Designing a nanobody against the R94 face of MsrB

The most distinctive residue at this site is an arginine at the end of a strand, a positive charge beside a largely hydrophobic patch and a glycine-rich loop. The target is peptide methionine sulfoxide reductase MsrB, an enzyme that repairs oxidized methionine.

Target sequence: MADGGEQRMDLPEKEWRERLSPEQYHVLREAGTEPPFAGRYVHNHETGEYRCAGCGELLFTSDSKYDSGSGWPSFTQPAASTIVEHADTSHGMRRVEVRCAKCDGHLGHLFPDGPGPTGLRYCINSAALDFRNDK

The binder is a nanobody, and numbering runs sequentially along each chain.

Starting nanobody: QVQLQESGGGLVQAGGSLRLSCAASGSISSIDAMGWYRQAPGKEREQVAGIFDGGIIKYADSVKGRFTISRDNDTVYLQMNSLKPEDTAVYYCAAFVIRVEGTVRARLYWGQGTQVTVSS

Predicted structure:
Amino acid sequence: MADGGEQRMDLPEKEWRERLSPEQYHVLREAGTEPPFAGRYVHNHETGEYRCAGCGELLFTSDSKYDSGSGWPSFTQPAASTIVEHADTSHGMRRVEVRCAKCDGHLGHLFPDGPGPTGLRYCINSAALDFRNDK
Amino acid sequence: QVQLQESGGGLVQAGGSLRLSCAASGSISSIDAMGWYRQAPGKEREQVAGIFDGGIIKYADSVKGRFTISRDNDTVYLQMNSLKPEDTAVYYCAAFVIRVEGTVRARLYWGQGTQVTVSS
Repeated sequence: MADGGEQRMDLPEKEWRERLSPEQYHVLREAGTEPPFAGRYVHNHETGEYRCAGCGELLFTSDSKYDSGSGWPSFTQPAASTIVEHADTSHGMRRVEVRCAKCDGHLGHLFPDGPGPTGLRYCINSAALDFRNDK
Repeated sequence: QVQLQESGGGLVQAGGSLRLSCAASGSISSIDAMGWYRQAPGKEREQVAGIFDGGIIKYADSVKGRFTISRDNDTVYLQMNSLKPEDTAVYYCAAFVIRVEGTVRARLYWGQGTQVTVSS
């Protein structure tokens, strides 16, 4: 039986605090944004997979990652149907928030300024990601 | 459905100018961002200029000071001055629409493209 990530992972916030580092919790559960250029994956060019740091779902692969100059890891498209979109009108701007579909963890935002055929930039906090090197 | 129609492309000598325009039509409640991309043969499509929510404007470094984007309702313009042979490409209009109908769906819609050719 294939589990396509439709099962939600709905834990009490106390349990999330125990599972996650403070930085991960701030991003995934409190919708925080890490400082630009501070994240461990901003300049990561290794081949591999970027999974949700909260629940392990595959979110992006290195094939769609590029250097945007924004100060955050940037991707042109997701690797699987594991990302959901939400409207974000906070801070006086209308943006598209992206979250992990399984755990509802905040990942970052979606912007229409990316390269390639999608034209999109998924701007993702490193603290929301767990990179698994293929090599 | 959003449809985008570009116009204003053509052949121009280096140092010359062109003005592109793009009108959006269809079932649109609002367009959250509009912009111009370009793709030269054998190269990846890249954003040239965009007008985003709140009137924020961004330009690719390669066109800053030479290109000016502007928007009037659902029509976006690109004034291209001091054109160089390197600006030769198909220019695409793009419109970013956020739809909230139960769930949020954000999509980038594309025009058919207009050729700009800058001869030396």

Nothing here was measured: the structures are modelled, and each change in binding reflects how a structure prediction model scored that variant's interface.

The arginine is the target's R94. In the starting model, the binder's D32, in CDR1, formed a salt bridge with it, while D53, in CDR2, used its side chain to hydrogen-bond to its backbone. CDR3 covered the hydrophobic part: F96 lay against the target's V96 and P112, I98 against R94 and V96, V104 against E85, H86 and A87, and L108 against G119 and L120. The backbone of A106 hydrogen-bonded to E85. In CDR2, F52 met P112 and K58 formed a salt bridge with D113. From the framework, Y37 and W110 met G119.

The first variant carried I56V in CDR2 and V104H in CDR3, and was predicted to bind far more weakly than the starting design. I56 had no lasting contact with the target, whereas V104 sat against the target's E85, H86 and A87. The model found no reliable placement for the variant, so its new contacts cannot be read. Histidine's polar ring was probably a poorer match for a spot that had held a small hydrophobic side chain.

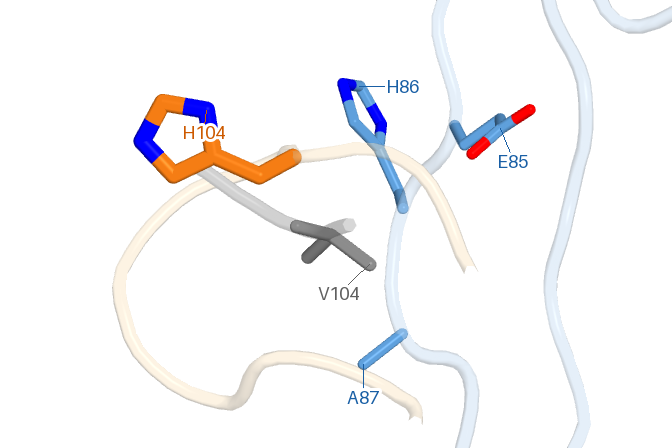
V104H, with the old side chain in gray, the new one in orange and the target's E85, H86 and A87 in blue. The close-ups each come from a single predicted structure, whose polar contacts are dashed; only those that persist from model to model count as bonds in the text.

The next variant combined F52L in CDR2 with A106N in CDR3. It was a much poorer predicted binder. F52 had rested on the target's P112, and A106 had packed on V96 while its backbone bonded to E85. Again no dependable pose emerged. Asparagine is larger and more polar than alanine, which may have disturbed the fit against V96, but the loss of the F52 ring could also have contributed.

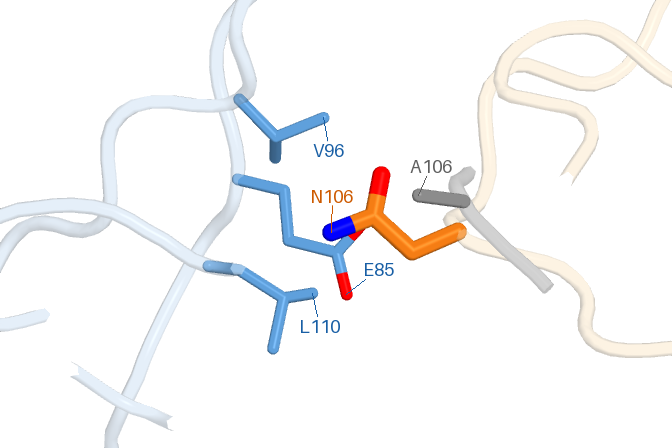
A106N, laid onto the earlier design's pose, with the target's E85, V96 and L110.

I56F and L108V were then tried together, and binding was predicted to be far weaker. F56 found no steady contact, just as I56 had not. V108, in CDR3, kept the target's L120 but lost G119. Elsewhere, the binder's F96 shifted from V96 to L120, and D53 lost its hydrogen bond to the backbone of R94. The shorter valine may have filled its place less well, though the pairing leaves the cause open.

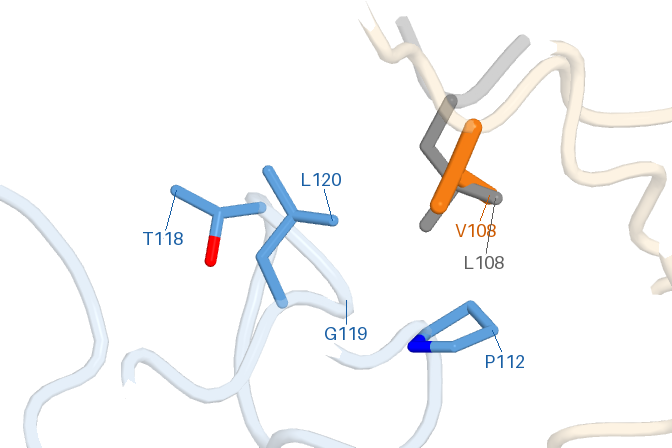
L108V, with the target's P112, T118, G119 and L120.

With A33V in CDR1 and L108R in CDR3, the variant was again predicted to bind much more weakly than the current lead, still the starting design. A33 had only grazed the target's P112, while L108 had covered G119 and L120. No trustworthy pose was available. A likely reason is that arginine brought a charge to a place where leucine had made hydrophobic contact.

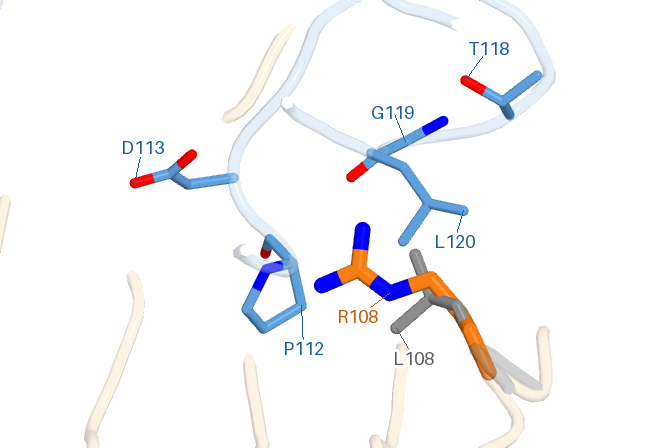
L108R, laid onto the earlier design's pose, with the target's P112, D113, T118, G119 and L120.

Two tyrosines in CDR3, V100Y and A106Y, made another far poorer predicted binder. V100 had scarcely met the target's R94; A106 was the closer neighbor, against V96 and bonded through its backbone to E85. The variant's placement was too uncertain to interpret. Tyrosine is far bulkier than alanine, so crowding at position 106 is a reasonable suspicion.

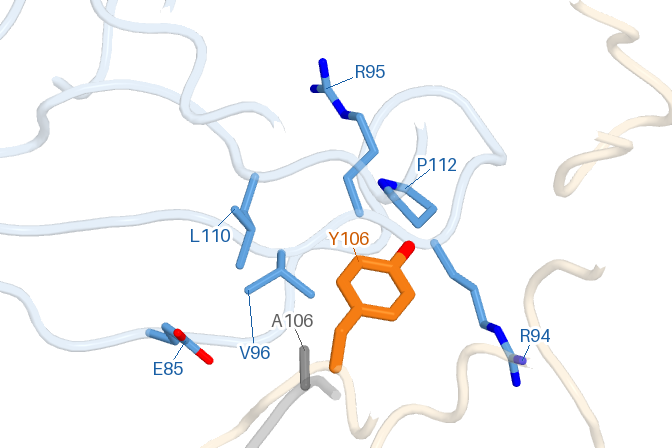
A106Y, with the target's E85, R94, R95, V96, L110 and P112.

F96L and L108V trimmed two hydrophobic side chains in CDR3, and the variant was predicted to bind far more weakly. F96 had packed on the target's V96 and P112, and L108 on G119 and L120. The model offered no firm replacement contacts. Both new residues are still hydrophobic but smaller, so lost contact area may explain the drop; which substitution mattered more is unknown.

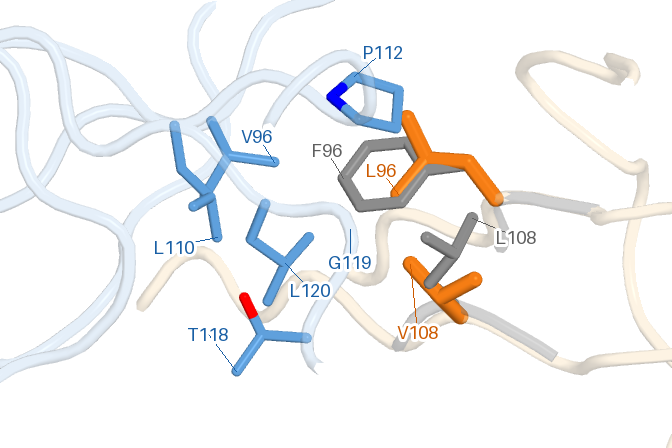
L108V and F96L, laid onto the earlier design's pose, with the target's V96, L110, P112, T118, G119 and L120.

A33Y was next paired with V104H, and the result was a much poorer predicted binder. This time the contacts could be followed. Y33 gained packing on the target's P112, but H104 kept only a faint touch on E85, where V104 had covered E85, H86 and A87. The framework residue Y37 lost its contacts with G119, and Q47 lost its hydrogen bond to the backbone of P112. The new tyrosine contact probably did not repay those losses.

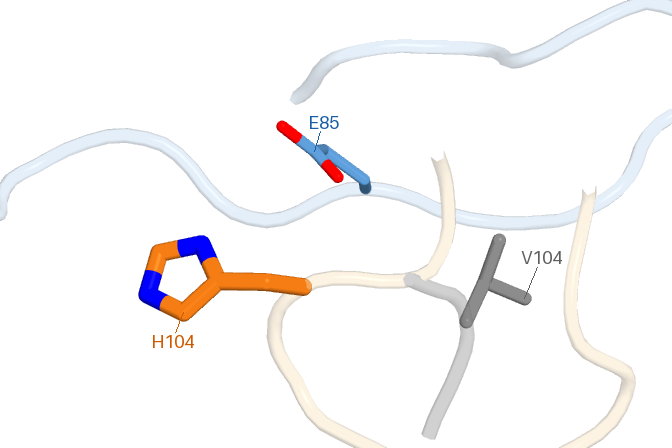
V104H, with the old binder laid onto the new pose and the target's E85 shown.

V104N and L108I, both in CDR3, also left the variant predicted to bind far more weakly. V104 had lain along the target's E85, H86 and A87, and L108 against G119 and L120. No settled pose was found. Isoleucine is a mild exchange for leucine in size and polarity, whereas asparagine replaced a hydrophobic side chain with a polar one, perhaps the more disruptive step.

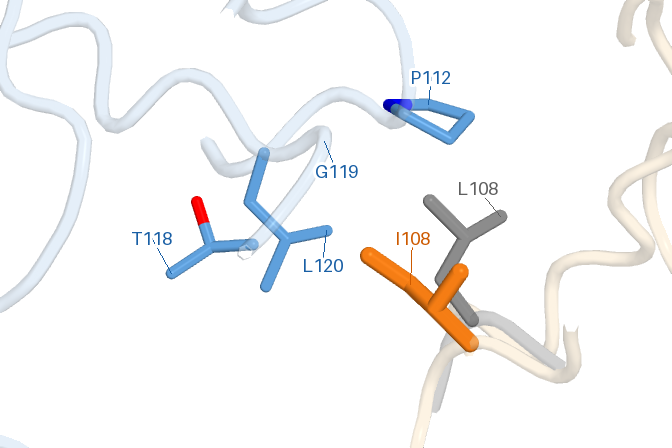
L108I, laid onto the earlier design's pose, with the target's P112, T118, G119 and L120.

D53P in CDR2 and R99K in CDR3 gave a variant predicted to bind more tightly, and it became the current lead. This came despite the loss of D53's hydrogen bond to the backbone of the target's R94 and its packing there. Position 99 had no steady contact before or after. Y37 now hydrogen-bonded to the backbone of G114 instead of P112 and G119, and F96 added L120 to its contacts. That extra hydrophobic contact may have helped, but the two substitutions were not separated.

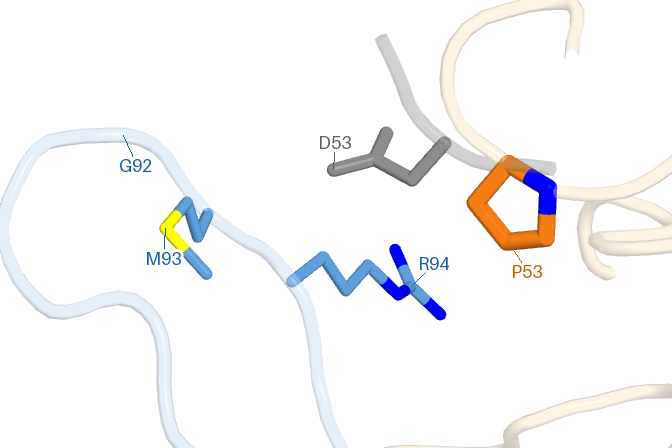
D53P, with the target's G92, M93 and R94.

On this new lead, D32E and F96E were tried together, and predicted binding fell sharply. D32 had paired with the target's R94, and F96 had packed on P112 and L120. No confident arrangement was seen for the variant. Glutamate keeps the charge at position 32, but at position 96 it puts a negative charge where an aromatic ring met hydrophobic residues, a probable mismatch.

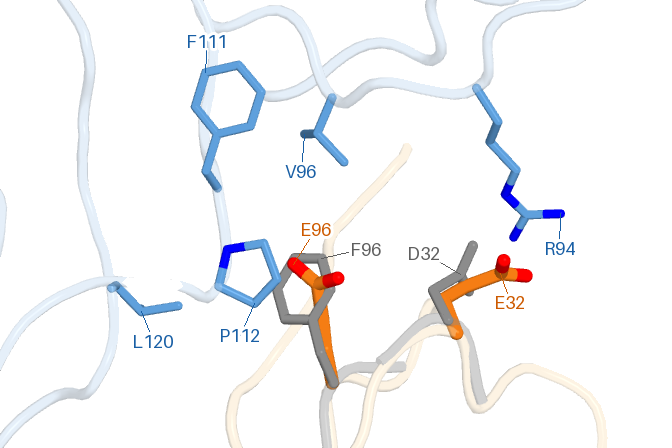
F96E and D32E, laid onto the earlier design's pose, with the target's R94, V96, F111, P112 and L120.

S30Y and D32W, both in CDR1, produced a far poorer predicted binder than the current lead. S30 had merely brushed the target's R94, while D32 held it in a salt bridge. The variant's pose was unreliable. Tryptophan has no negative charge to offer an arginine, so the loss of that pairing is the simplest explanation.

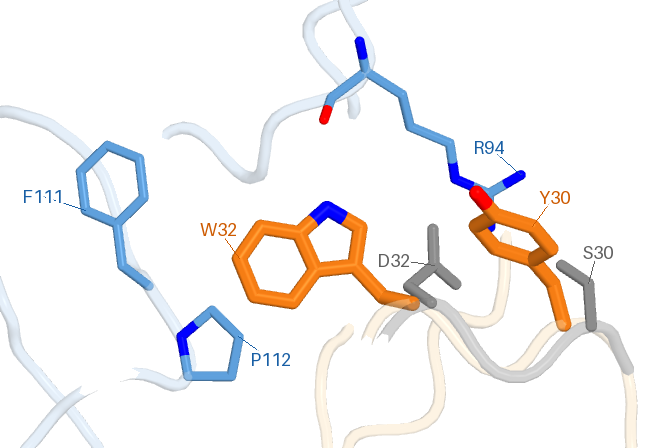
D32W and S30Y, laid onto the earlier design's pose, with the target's R94, F111 and P112.

V104Y and A106Y placed two tyrosines near one edge of the site, and the variant was predicted to bind far more weakly. V104 had packed on the target's E85, H86 and A87; A106 had met V96 and bonded through its backbone to E85. The model could not place the variant with confidence. Two much larger side chains may simply have been too bulky here.

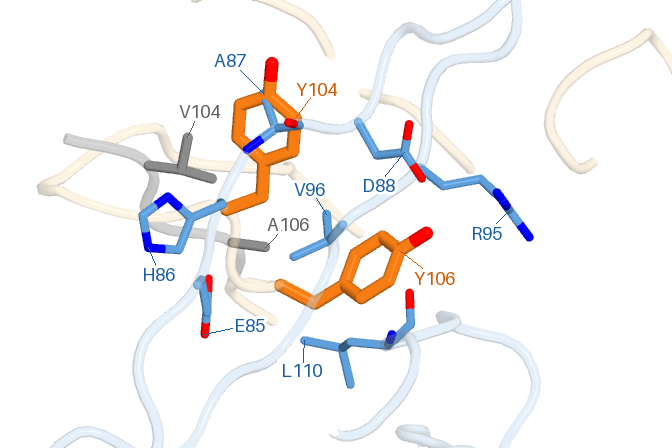
V104Y and A106Y, laid onto the earlier design's pose, with the target's E85, H86, A87, D88, R95, V96 and L110.

F52Y in CDR2 and L108F in CDR3 left predicted binding about the same, so neither was carried forward. Y52 still packed on the target's P112 and D113, as F52 had. F108 held G119 and L120 and also reached P112. Both positions kept a sizeable, largely hydrophobic side chain, which probably explains why little changed.

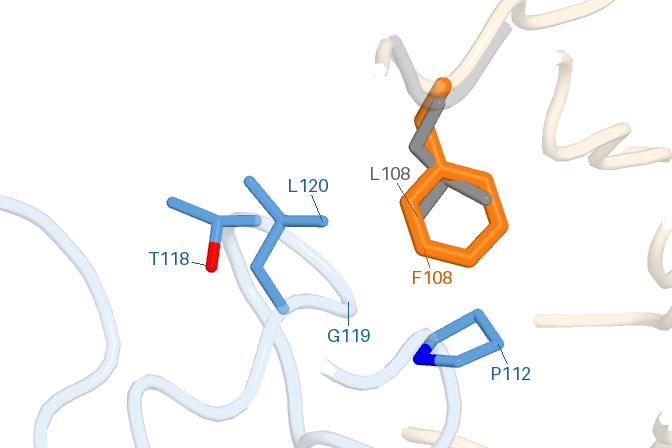
L108F, with the target's P112, T118, G119 and L120.

D32L and A33R, neighbors in CDR1, made a much poorer predicted binder. D32 had formed the salt bridge with the target's R94, and A33 had rested against P112. No reliable pose came with the change. The pair removed a negative charge facing an arginine and added a positive one next door, so unfavorable charge is a likely cause.

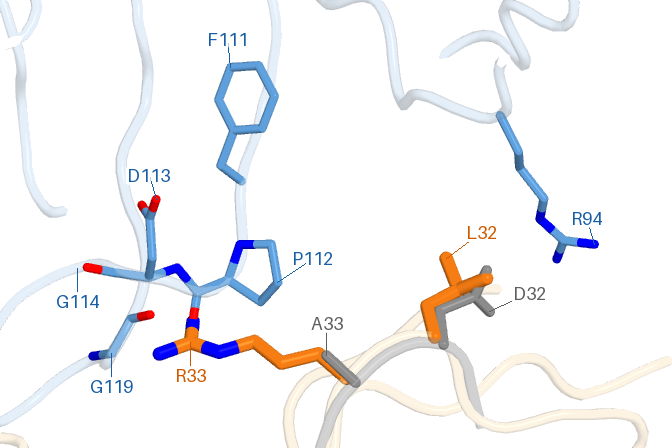
A33R and D32L, laid onto the earlier design's pose, with the target's R94, F111, P112, D113, G114 and G119.

S29F in CDR1 and T103R in CDR3 yielded a variant predicted to bind more tightly, and it replaced the current lead. Neither position had a steady contact with the target before or after, and no other contact changed. The contacts therefore do not explain the gain, nor can it be assigned to either substitution.

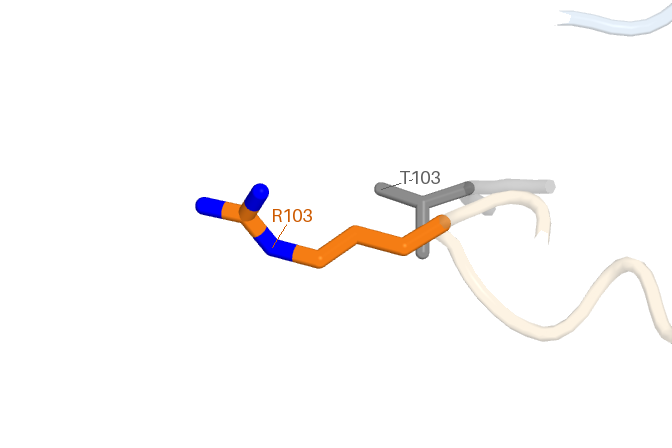
T103R, with no target residue close enough to be drawn.

P53E in CDR2 was combined with L108V in CDR3, and predicted binding was essentially unchanged; the current lead stayed in place. E53 packed on the target's R94 and hydrogen-bonded to its backbone, where P53 had hardly met it. V108 kept L120 but not G119, F96 let go of V96, and I98 lost its backbone hydrogen bond to R94. The gains and losses may have roughly cancelled.

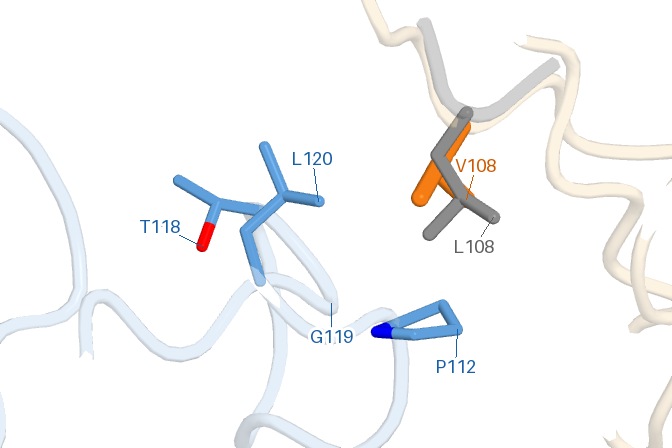
L108V, with the target's P112, T118, G119 and L120.

The overall best was the variant carrying S29F, D53P, R99K and T103R, predicted to bind far more tightly than the starting design.

Best design: QVQLQESGGGLVQAGGSLRLSCAASGSIFSIDAMGWYRQAPGKEREQVAGIFPGGIIKYADSVKGRFTISRDNDTVYLQMNSLKPEDTAVYYCAAFVIKVEGRVRARLYWGQGTQVTVSS

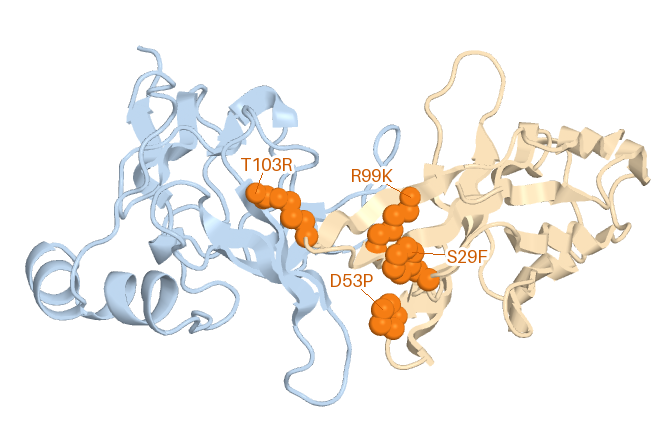
The whole final complex, with the target in pale blue, the binder in pale orange and the side chains that differ from the start as orange spheres.

What this target wants, as far as the predictions show, is an acid facing R94 and a snug hydrophobic CDR3. They favor keeping D32: glutamate, tryptophan and leucine there all came with large losses, though always beside another substitution. They favor a small hydrophobic residue at 104, where histidine, asparagine and tyrosine all fared badly, and alanine at 106, where asparagine and tyrosine did; those changes were paired too. At 96, a large aromatic is the safest choice, since leucine and glutamate both appeared in much weaker variants. Position 52 accepted tyrosine in place of phenylalanine, so an aromatic against P112 seems sound.

Position 108 is more forgiving than it first appears. Phenylalanine was neutral in its pair, and valine was neutral in one pair but part of large losses in two others. A hydrophobic side chain is favored, and arginine is best avoided. Position 53 is also flexible, because proline and glutamate served about equally well in the later designs, with or without firm contact to R94. K58, which pairs with D113, was never varied and is reasonable to keep. The helpful changes at 29, 99 and 103 lie outside the direct contacts, so they are worth retaining and testing one at a time.